# Antibody contacts with ribosomal protein L25 from Clostridium cadaveris

The target is ribosomal protein L25 (general stress protein Ctc) from Clostridium cadaveris, possibly one domain of it.

Target sequence: MEAKTFKVYQRTKNEKINQLRKNKEIPCVIYGKSLEQSLLIKIDKSELIRMLNSKNVNSLITFRLNRKRLKCLIKEVQKDNNHDILHIDLLCLNKKKVVI

The starting binder is an antibody Fv, a heavy and a light variable domain, with residues numbered sequentially along each chain: VH: QVQLVQSGAEVKKPGASVKVSCKASGYTFTDHYMHWVRQAPGQGLEWMGTIYPEDGKTNYAQKFQGRVSMTRDTSTSTVYMELSSLRYEDTAVYYCARELVEITSSGKPMPSPALDYWGQGTLVTVSS VL: QSVLTQPASVSGSPGQSITISCTGTSSDDDEYEFVSWYQQHPGKAPKLMIYEETKRPSGVSSRFSGSKSGNTASLTISGLQAEDEADYYCFSDDSSNISVFGGGTKLTVL

Nothing here was tested at the bench: the structures are computed, and every effect on binding is a model's prediction.

## Light CDR-L2 and heavy CDR-H3 around Arg64

The first variant changes light Glu52 to Phe. The short version for light Glu52 to Phe: much worse binding is predicted. In the parent sequence, here the starting antibody, Glu52 sits in CDR-L2 and forms a salt bridge with the target's Arg64, although it also lies close to the target's Glu2, which carries the same negative charge. The model cannot place Phe52 with any confidence, so its new contacts can't be read. A likely reason for the large drop is that phenylalanine has no charge with which to answer Arg64. The parent sequence stays as it was.

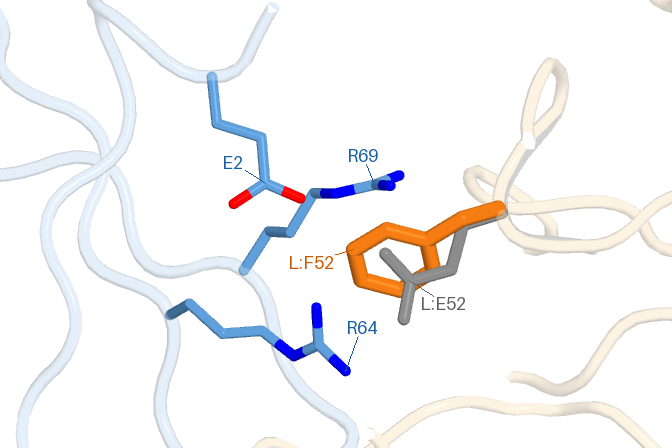
Light Glu52 (gray) to Phe (orange), with the variant laid onto the earlier design's pose and the target's Glu2, Arg64 and Arg69 in blue. In every panel, a dashed line is a polar contact in that particular model; the text counts only contacts that most of the models share.

The next variant takes heavy Ser112 to Gly. Heavy Ser112 to Gly — predicted call: worse. Ser112, in CDR-H3, only grazes the target's Arg64, and so does the glycine that replaces it. The differences appear elsewhere: heavy Glu99 and heavy Pro111 no longer pack on the target's Arg67, while light Asp29 picks up a salt bridge with the target's Lys71. Glycine has no side chain and makes a loop more flexible, which may be why neighboring contacts loosen. The parent sequence is kept.

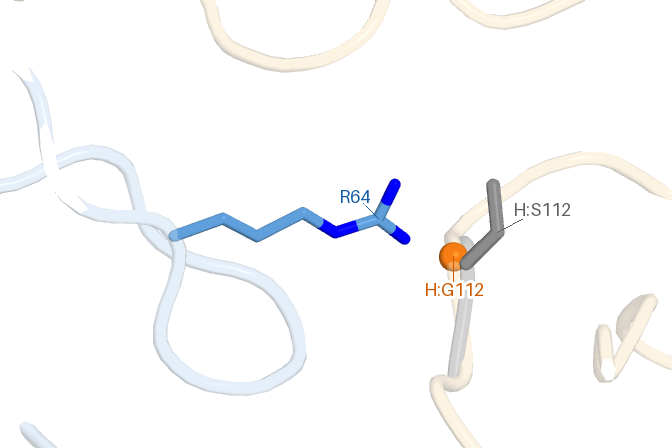
Heavy Ser112 to Gly, with the target's Arg64.

Three positions earlier in the same loop, heavy Pro109 becomes Val. The heavy Pro109 to Val variant shows essentially unchanged predicted binding to the target. Proline brushes the target's Tyr9, and valine has no steady contact with the target at all. One small nonpolar residue replaces another where there was little contact to lose, which probably explains the flat result. The change is not carried forward.

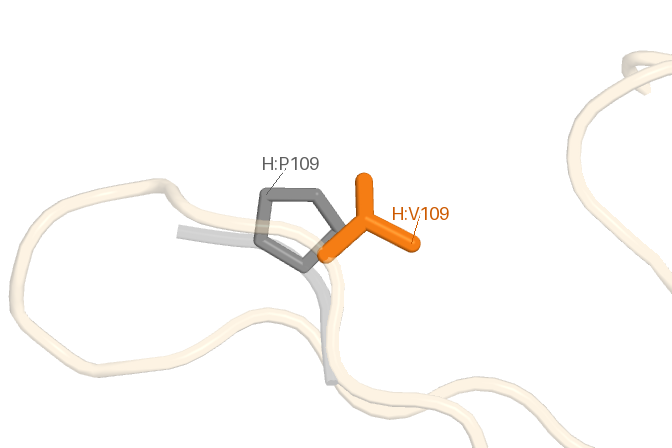
Heavy Pro109 to Val; no target residue is close enough to be drawn.

## Light CDR-L3 and heavy CDR-H3, from Val99 to Lys7

In light CDR-L3, Asn97 is changed to Trp. Following light Asn97 to Trp, the complex with the target is predicted to be less stable. Asn97 hydrogen-bonds to the target's Lys68 and to the backbone of its Val99. Tryptophan keeps the bond to the Val99 backbone and spreads over the target's Arg67, Lys68, Val99 and Ile100, but the hydrogen bond to Lys68 is gone. Heavy Tyr33, Glu99 and Pro111 also stop packing on Arg67. The bulky ring may gain its own contacts at the expense of the heavy chain's. The parent sequence stands.

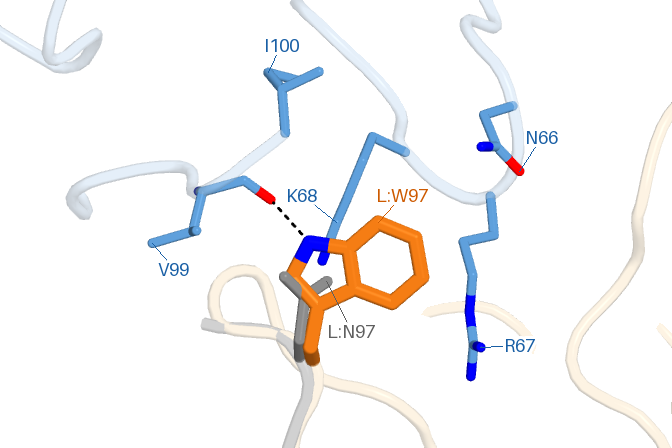
Light Asn97 to Trp, with the target's Asn66, Arg67, Lys68, Val99 and Ile100.

Back in heavy CDR-H3, Thr104 becomes Arg. The short version for heavy Thr104 to Arg: worse binding is predicted. Threonine rests against the target's Lys7 and hydrogen-bonds to its Tyr9. Arginine still packs on Lys7, but it now holds a positive charge close to another positive charge, and the bond to Tyr9 is lost. Heavy Ser106 also gives up its hydrogen bond to the target's Asp44. Repulsion between Arg104 and Lys7 is a plausible cause. The parent sequence remains the reference.

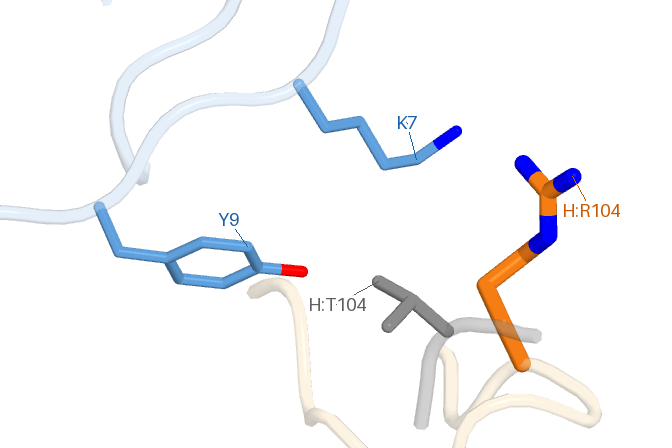
Heavy Thr104 to Arg, with the target's Lys7 and Tyr9.

## Light CDR-L1 over Arg64 to Arg69

This variant replaces light Phe34 with Glu. Light Phe34 to Glu — predicted call: much worse. Phe34, in CDR-L1, lies across four target residues: Arg64, Arg67, Lys68 and Arg69. Glutamate gains a salt bridge with Arg64 but otherwise packs only on Arg69. Nearby, light Asp28, Asp29 and Asp30 find new contacts with the target's Lys95 and Lys71, including a salt bridge from Asp29 to Lys71. On a surface this positive, a negative side chain might look like an easy gain. The prediction suggests that it doesn't make up for the broad aromatic contact. The parent sequence is unchanged.

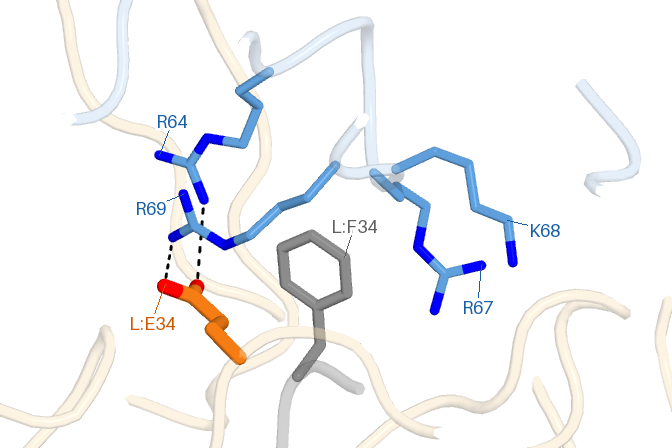
Light Phe34 to Glu, with the target's Arg64, Arg67, Lys68 and Arg69.

In the same loop, light Asp30 is changed to Tyr. The light Asp30 to Tyr variant shows about the same predicted binding to the target. Asp30 comes only lightly against the target's Asn94, Lys95 and Lys96, and Tyr30 settles on nothing steadily. The aspartate has no salt bridge in the parent sequence, so replacing it probably gives up little. This change is also left behind.

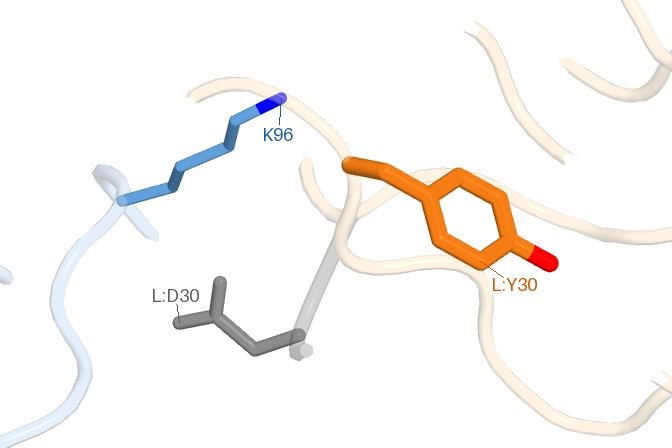
Light Asp30 to Tyr, with the old binder laid onto the new pose and the target's Lys96 shown.

## Arg64 and Arg67 from both chains

Light Glu52 comes up again, this time changed to Ser. Following light Glu52 to Ser, the complex with the target is predicted to be less stable. The small, uncharged serine makes only slight contact with the target's Arg64 and Arg69. Heavy Glu102 steps in with a salt bridge to Arg64, but light Lys55 also ends up near that arginine, positive charge facing positive charge. As with phenylalanine at this position, the loss of the negative charge is the likeliest reason. The parent sequence keeps Glu52.

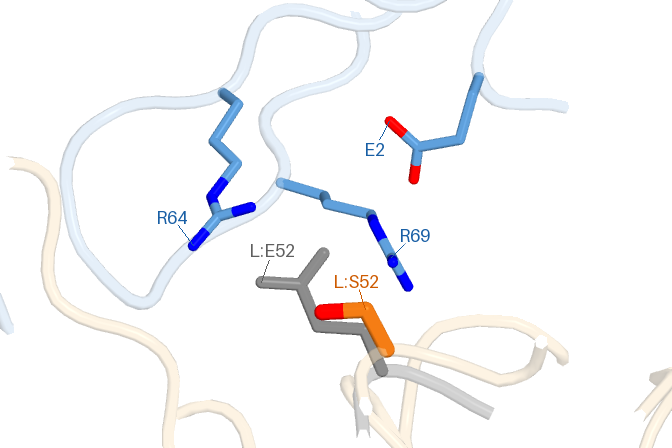
Light Glu52 to Ser, with the target's Glu2, Arg64 and Arg69.

Near the end of the CDR-H3 contact, heavy Pro113 becomes Ala. The short version for heavy Pro113 to Ala: worse binding is predicted. Proline packs on the target's Arg67, while the smaller alanine hardly reaches it. Light Lys55 also moves close to the target's Arg64, a pairing of like charges. Lost nonpolar surface against Arg67 is a reasonable explanation. The parent sequence carries on with Pro113.

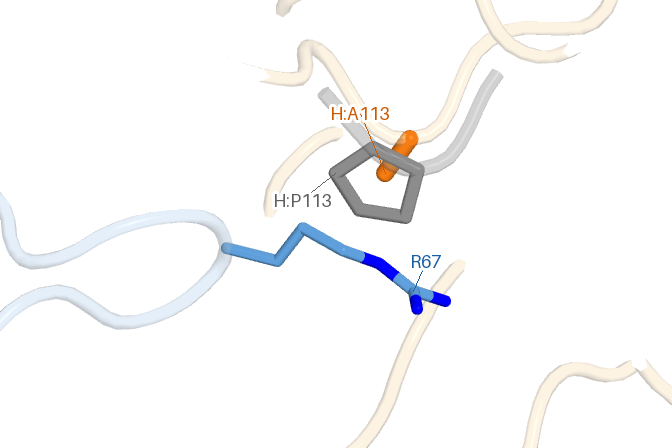
Heavy Pro113 to Ala, with the target's Arg67.

In light CDR-L3, Asp93 is changed to His. Light Asp93 to His — predicted call: better. Asp93 forms a salt bridge with the target's Arg67, and histidine replaces it with packing against the same residue. Giving up an opposite charge beside an arginine sounds costly, but heavy Glu99 still has its own salt bridge with Arg67. The flat aromatic ring may simply suit the arginine's long side chain better here. Light His93 is carried forward and becomes part of the parent sequence.

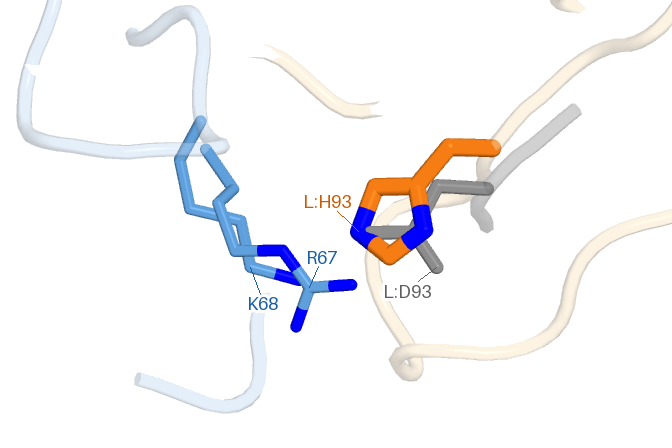
Light Asp93 to His, with the target's Arg67 and Lys68.

## Light CDR-L3 and heavy CDR-H3 beside Asn66 and Lys97

With His93 in place, light Ser96 becomes Ala. The light Ser96 to Ala variant shows no real change in predicted binding to the target. Both side chains touch the target's Lys68, Lys97 and Val99 only lightly. Light Asp29 gains a salt bridge with the target's Lys71, with no visible benefit. Serine and alanine are close in size, and no hydrogen bond from Ser96 is there to be lost. The parent sequence keeps its serine.

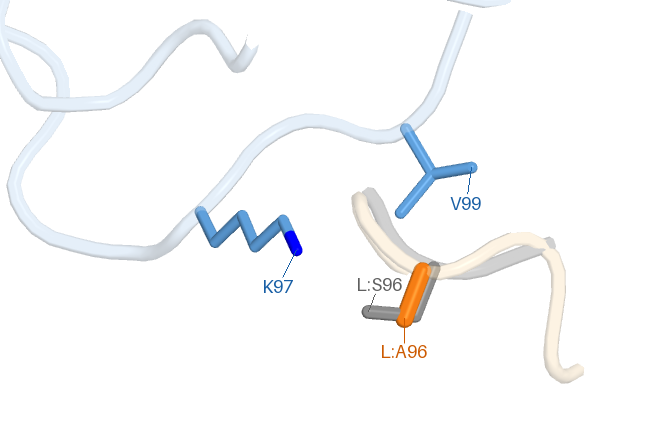
Light Ser96 to Ala, with the target's Lys97 and Val99.

In heavy CDR-H3, Ile103 is changed to Thr. Following heavy Ile103 to Thr, the complex with the target is predicted to be about equally stable. Neither residue has a steady contact with the target, so swapping a nonpolar side chain for a more polar one probably matters little to the interface. The parent sequence is kept.

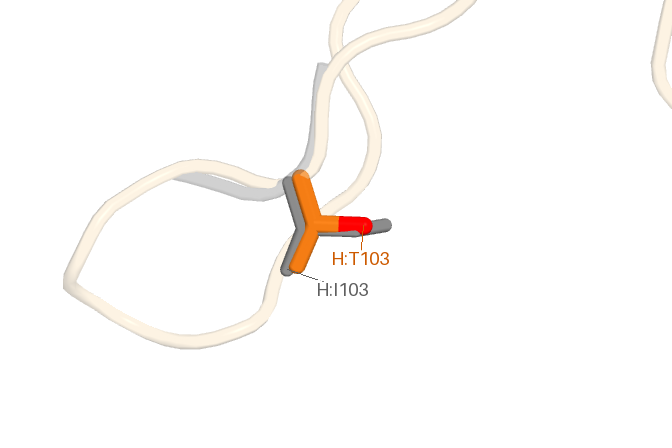
Heavy Ile103 to Thr; no target residue is close enough to be drawn.

Further along that loop, heavy Pro111 becomes Leu. The short version for heavy Pro111 to Leu: better binding is predicted. Proline's backbone hydrogen-bonds to the target's Arg64, and its side chain packs on the target's Asn66 and Arg67. Leucine keeps all of this and adds a backbone hydrogen bond to Asn66. Heavy Tyr33 also gains a hydrogen bond to Arg67, and heavy Thr104 now packs on the target's Tyr9. Light Lys55, less favorably, sits near the like-charged Arg64. Leucine is the larger and more flexible nonpolar residue, which may help this part of the loop fit. Heavy Leu111 joins light His93 in the parent sequence.

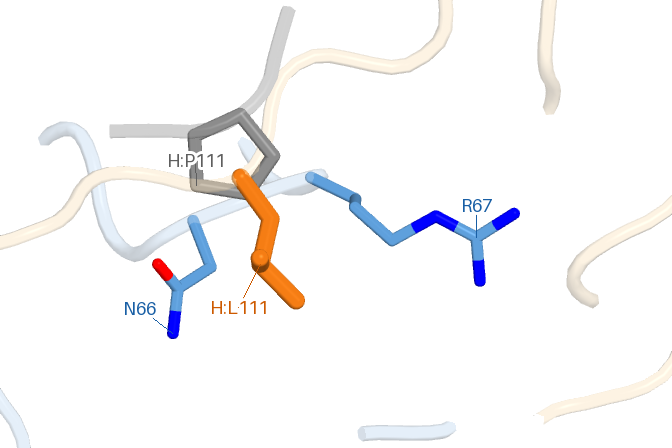
Heavy Pro111 to Leu, with the target's Asn66 and Arg67.

## Light CDR-L2 and CDR-L3, and heavy CDR-H3 at Tyr9 and Arg64

In light CDR-L2, Pro57 is changed to His. Light Pro57 to His — predicted call: no clear difference. Proline has no steady contact with the target, and neither does histidine. A position this far out of the interface offers little for a new ring to act on. The parent sequence is unchanged.

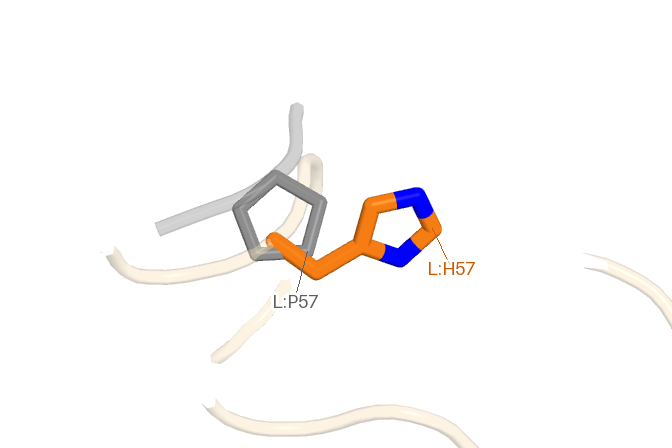
Light Pro57 to His; no target residue is close enough to be drawn.

Heavy Thr104 is changed once more, now to Ser. The heavy Thr104 to Ser variant shows roughly unchanged predicted binding to the target. Threonine packs on the target's Lys7 and Tyr9 and hydrogen-bonds to Tyr9. The slightly smaller serine does little more than graze Tyr9. Since these losses carry no clear predicted cost, the trouble with arginine at this position more likely comes from its charge or bulk than from the missing threonine contacts. The parent sequence keeps Thr104.

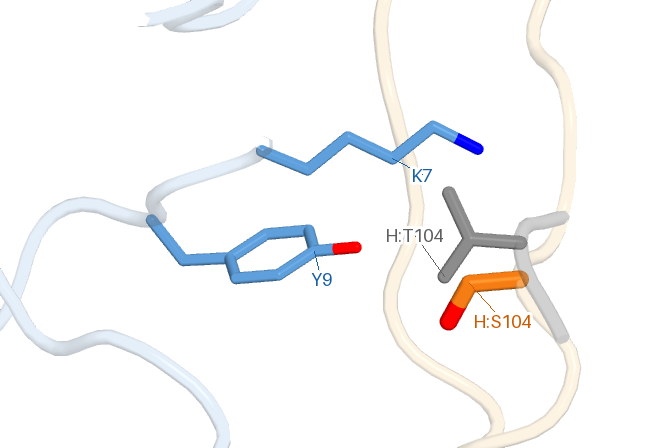
Heavy Thr104 to Ser, with the target's Lys7 and Tyr9.

In light CDR-L3, Ser95 becomes Phe. Following light Ser95 to Phe, the complex with the target is predicted to be about as stable as before. The backbone at this position hydrogen-bonds to the target's Lys68 and Val99, and those bonds survive, as does packing on the target's Val98. What disappears is the serine side chain's hydrogen bond to the backbone of the target's Lys97. Light Asp30 gains a salt bridge with the target's Lys71. The retained backbone bonds may explain why so large a change in side chain has so little effect. Ser95 stays.

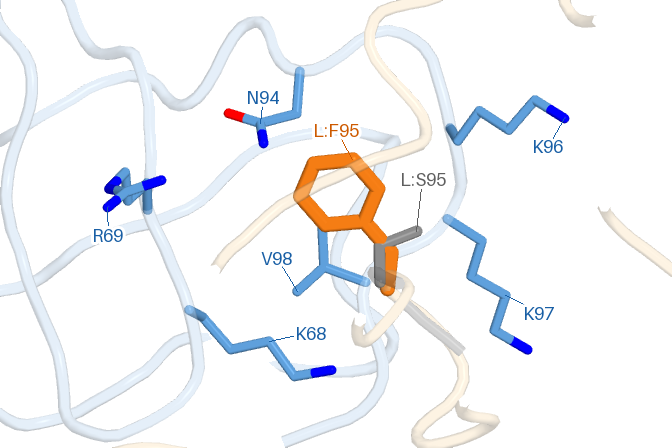
Light Ser95 to Phe, with the target's Lys68, Arg69, Asn94, Lys96, Lys97 and Val98.

Heavy Ser112, earlier changed to Gly, is now changed to His. The short version for heavy Ser112 to His: worse binding is predicted. Serine grazes the target's Arg64, whereas histidine both packs on it and hydrogen-bonds to it. Light Glu52 adds a salt bridge with the target's Arg69, light Asp30 bonds to the backbone of the target's Lys95, and light Lys55 is no longer crowded against Arg64. All of that looks favorable, so the contacts don't explain the result. The parent sequence keeps Ser112.

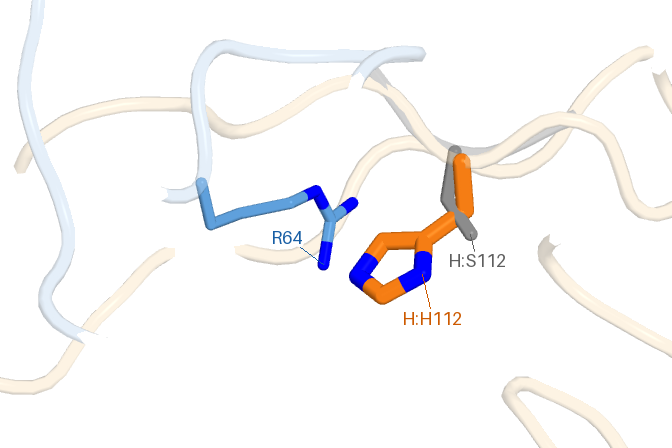
Heavy Ser112 to His, with the target's Arg64.

## The final design

The overall best by prediction is the parent sequence carrying light Asp93 to His and heavy Pro111 to Leu. It is predicted to bind far better than the starting antibody.

Final design: VH: QVQLVQSGAEVKKPGASVKVSCKASGYTFTDHYMHWVRQAPGQGLEWMGTIYPEDGKTNYAQKFQGRVSMTRDTSTSTVYMELSSLRYEDTAVYYCARELVEITSSGKPMLSPALDYWGQGTLVTVSS VL: QSVLTQPASVSGSPGQSITISCTGTSSDDDEYEFVSWYQQHPGKAPKLMIYEETKRPSGVSSRFSGSKSGNTASLTISGLQAEDEADYYCFSHDSSNISVFGGGTKLTVL

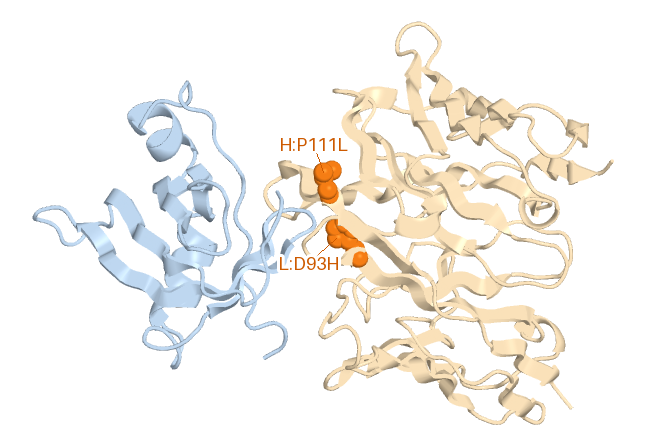
The whole final complex, with the target in pale blue, the binder in pale orange, and the side chains that differ from the start as orange spheres.

## What this target wants from a binder

The target presents a strongly positive face built around Arg64, Arg67, Lys68 and Arg69, and the predictions favor meeting it with a mixture of negative charge and packing. Light position 52 needs a negative side chain opposite Arg64: both uncharged replacements are predicted to be worse. Light position 34 favors a broad aromatic, and the glutamate tried there is predicted to cost a great deal even though it finds a salt bridge.

Arg67 seems to reward packing. Histidine at light 93 is predicted to be better than aspartate, leucine at heavy 111 better than proline, and proline at heavy 113 better than alanine. Light Asn97, which bonds to Lys68 and Val99, is best left alone on the one test it had, a bulky tryptophan.

At heavy 104, near Lys7, a small polar residue is enough, and arginine is best avoided. Heavy 112 favors serine over both glycine and histidine, for reasons the contacts leave open. Light 95 tolerates a large side chain, apparently because its backbone does much of the work. Light 30, 57 and 96 and heavy 103 and 109 make little or no steady contact, and the single change tried at each is predicted to matter little.

Other contacts in the final model were never varied, so their importance is only inferred. Heavy Lys108 pairs with the target's acidic Glu25 and Asp44, light Glu33 and Glu53 pair with Arg69, and heavy Met110 packs across Lys7, Tyr9, Arg64 and Asn66. Their chemistry suits their surroundings, which is a fair reason to keep them. The broader caution is that a new contact is not a gain in itself: several variants here add salt bridges or packing and are still predicted to bind no better, or worse.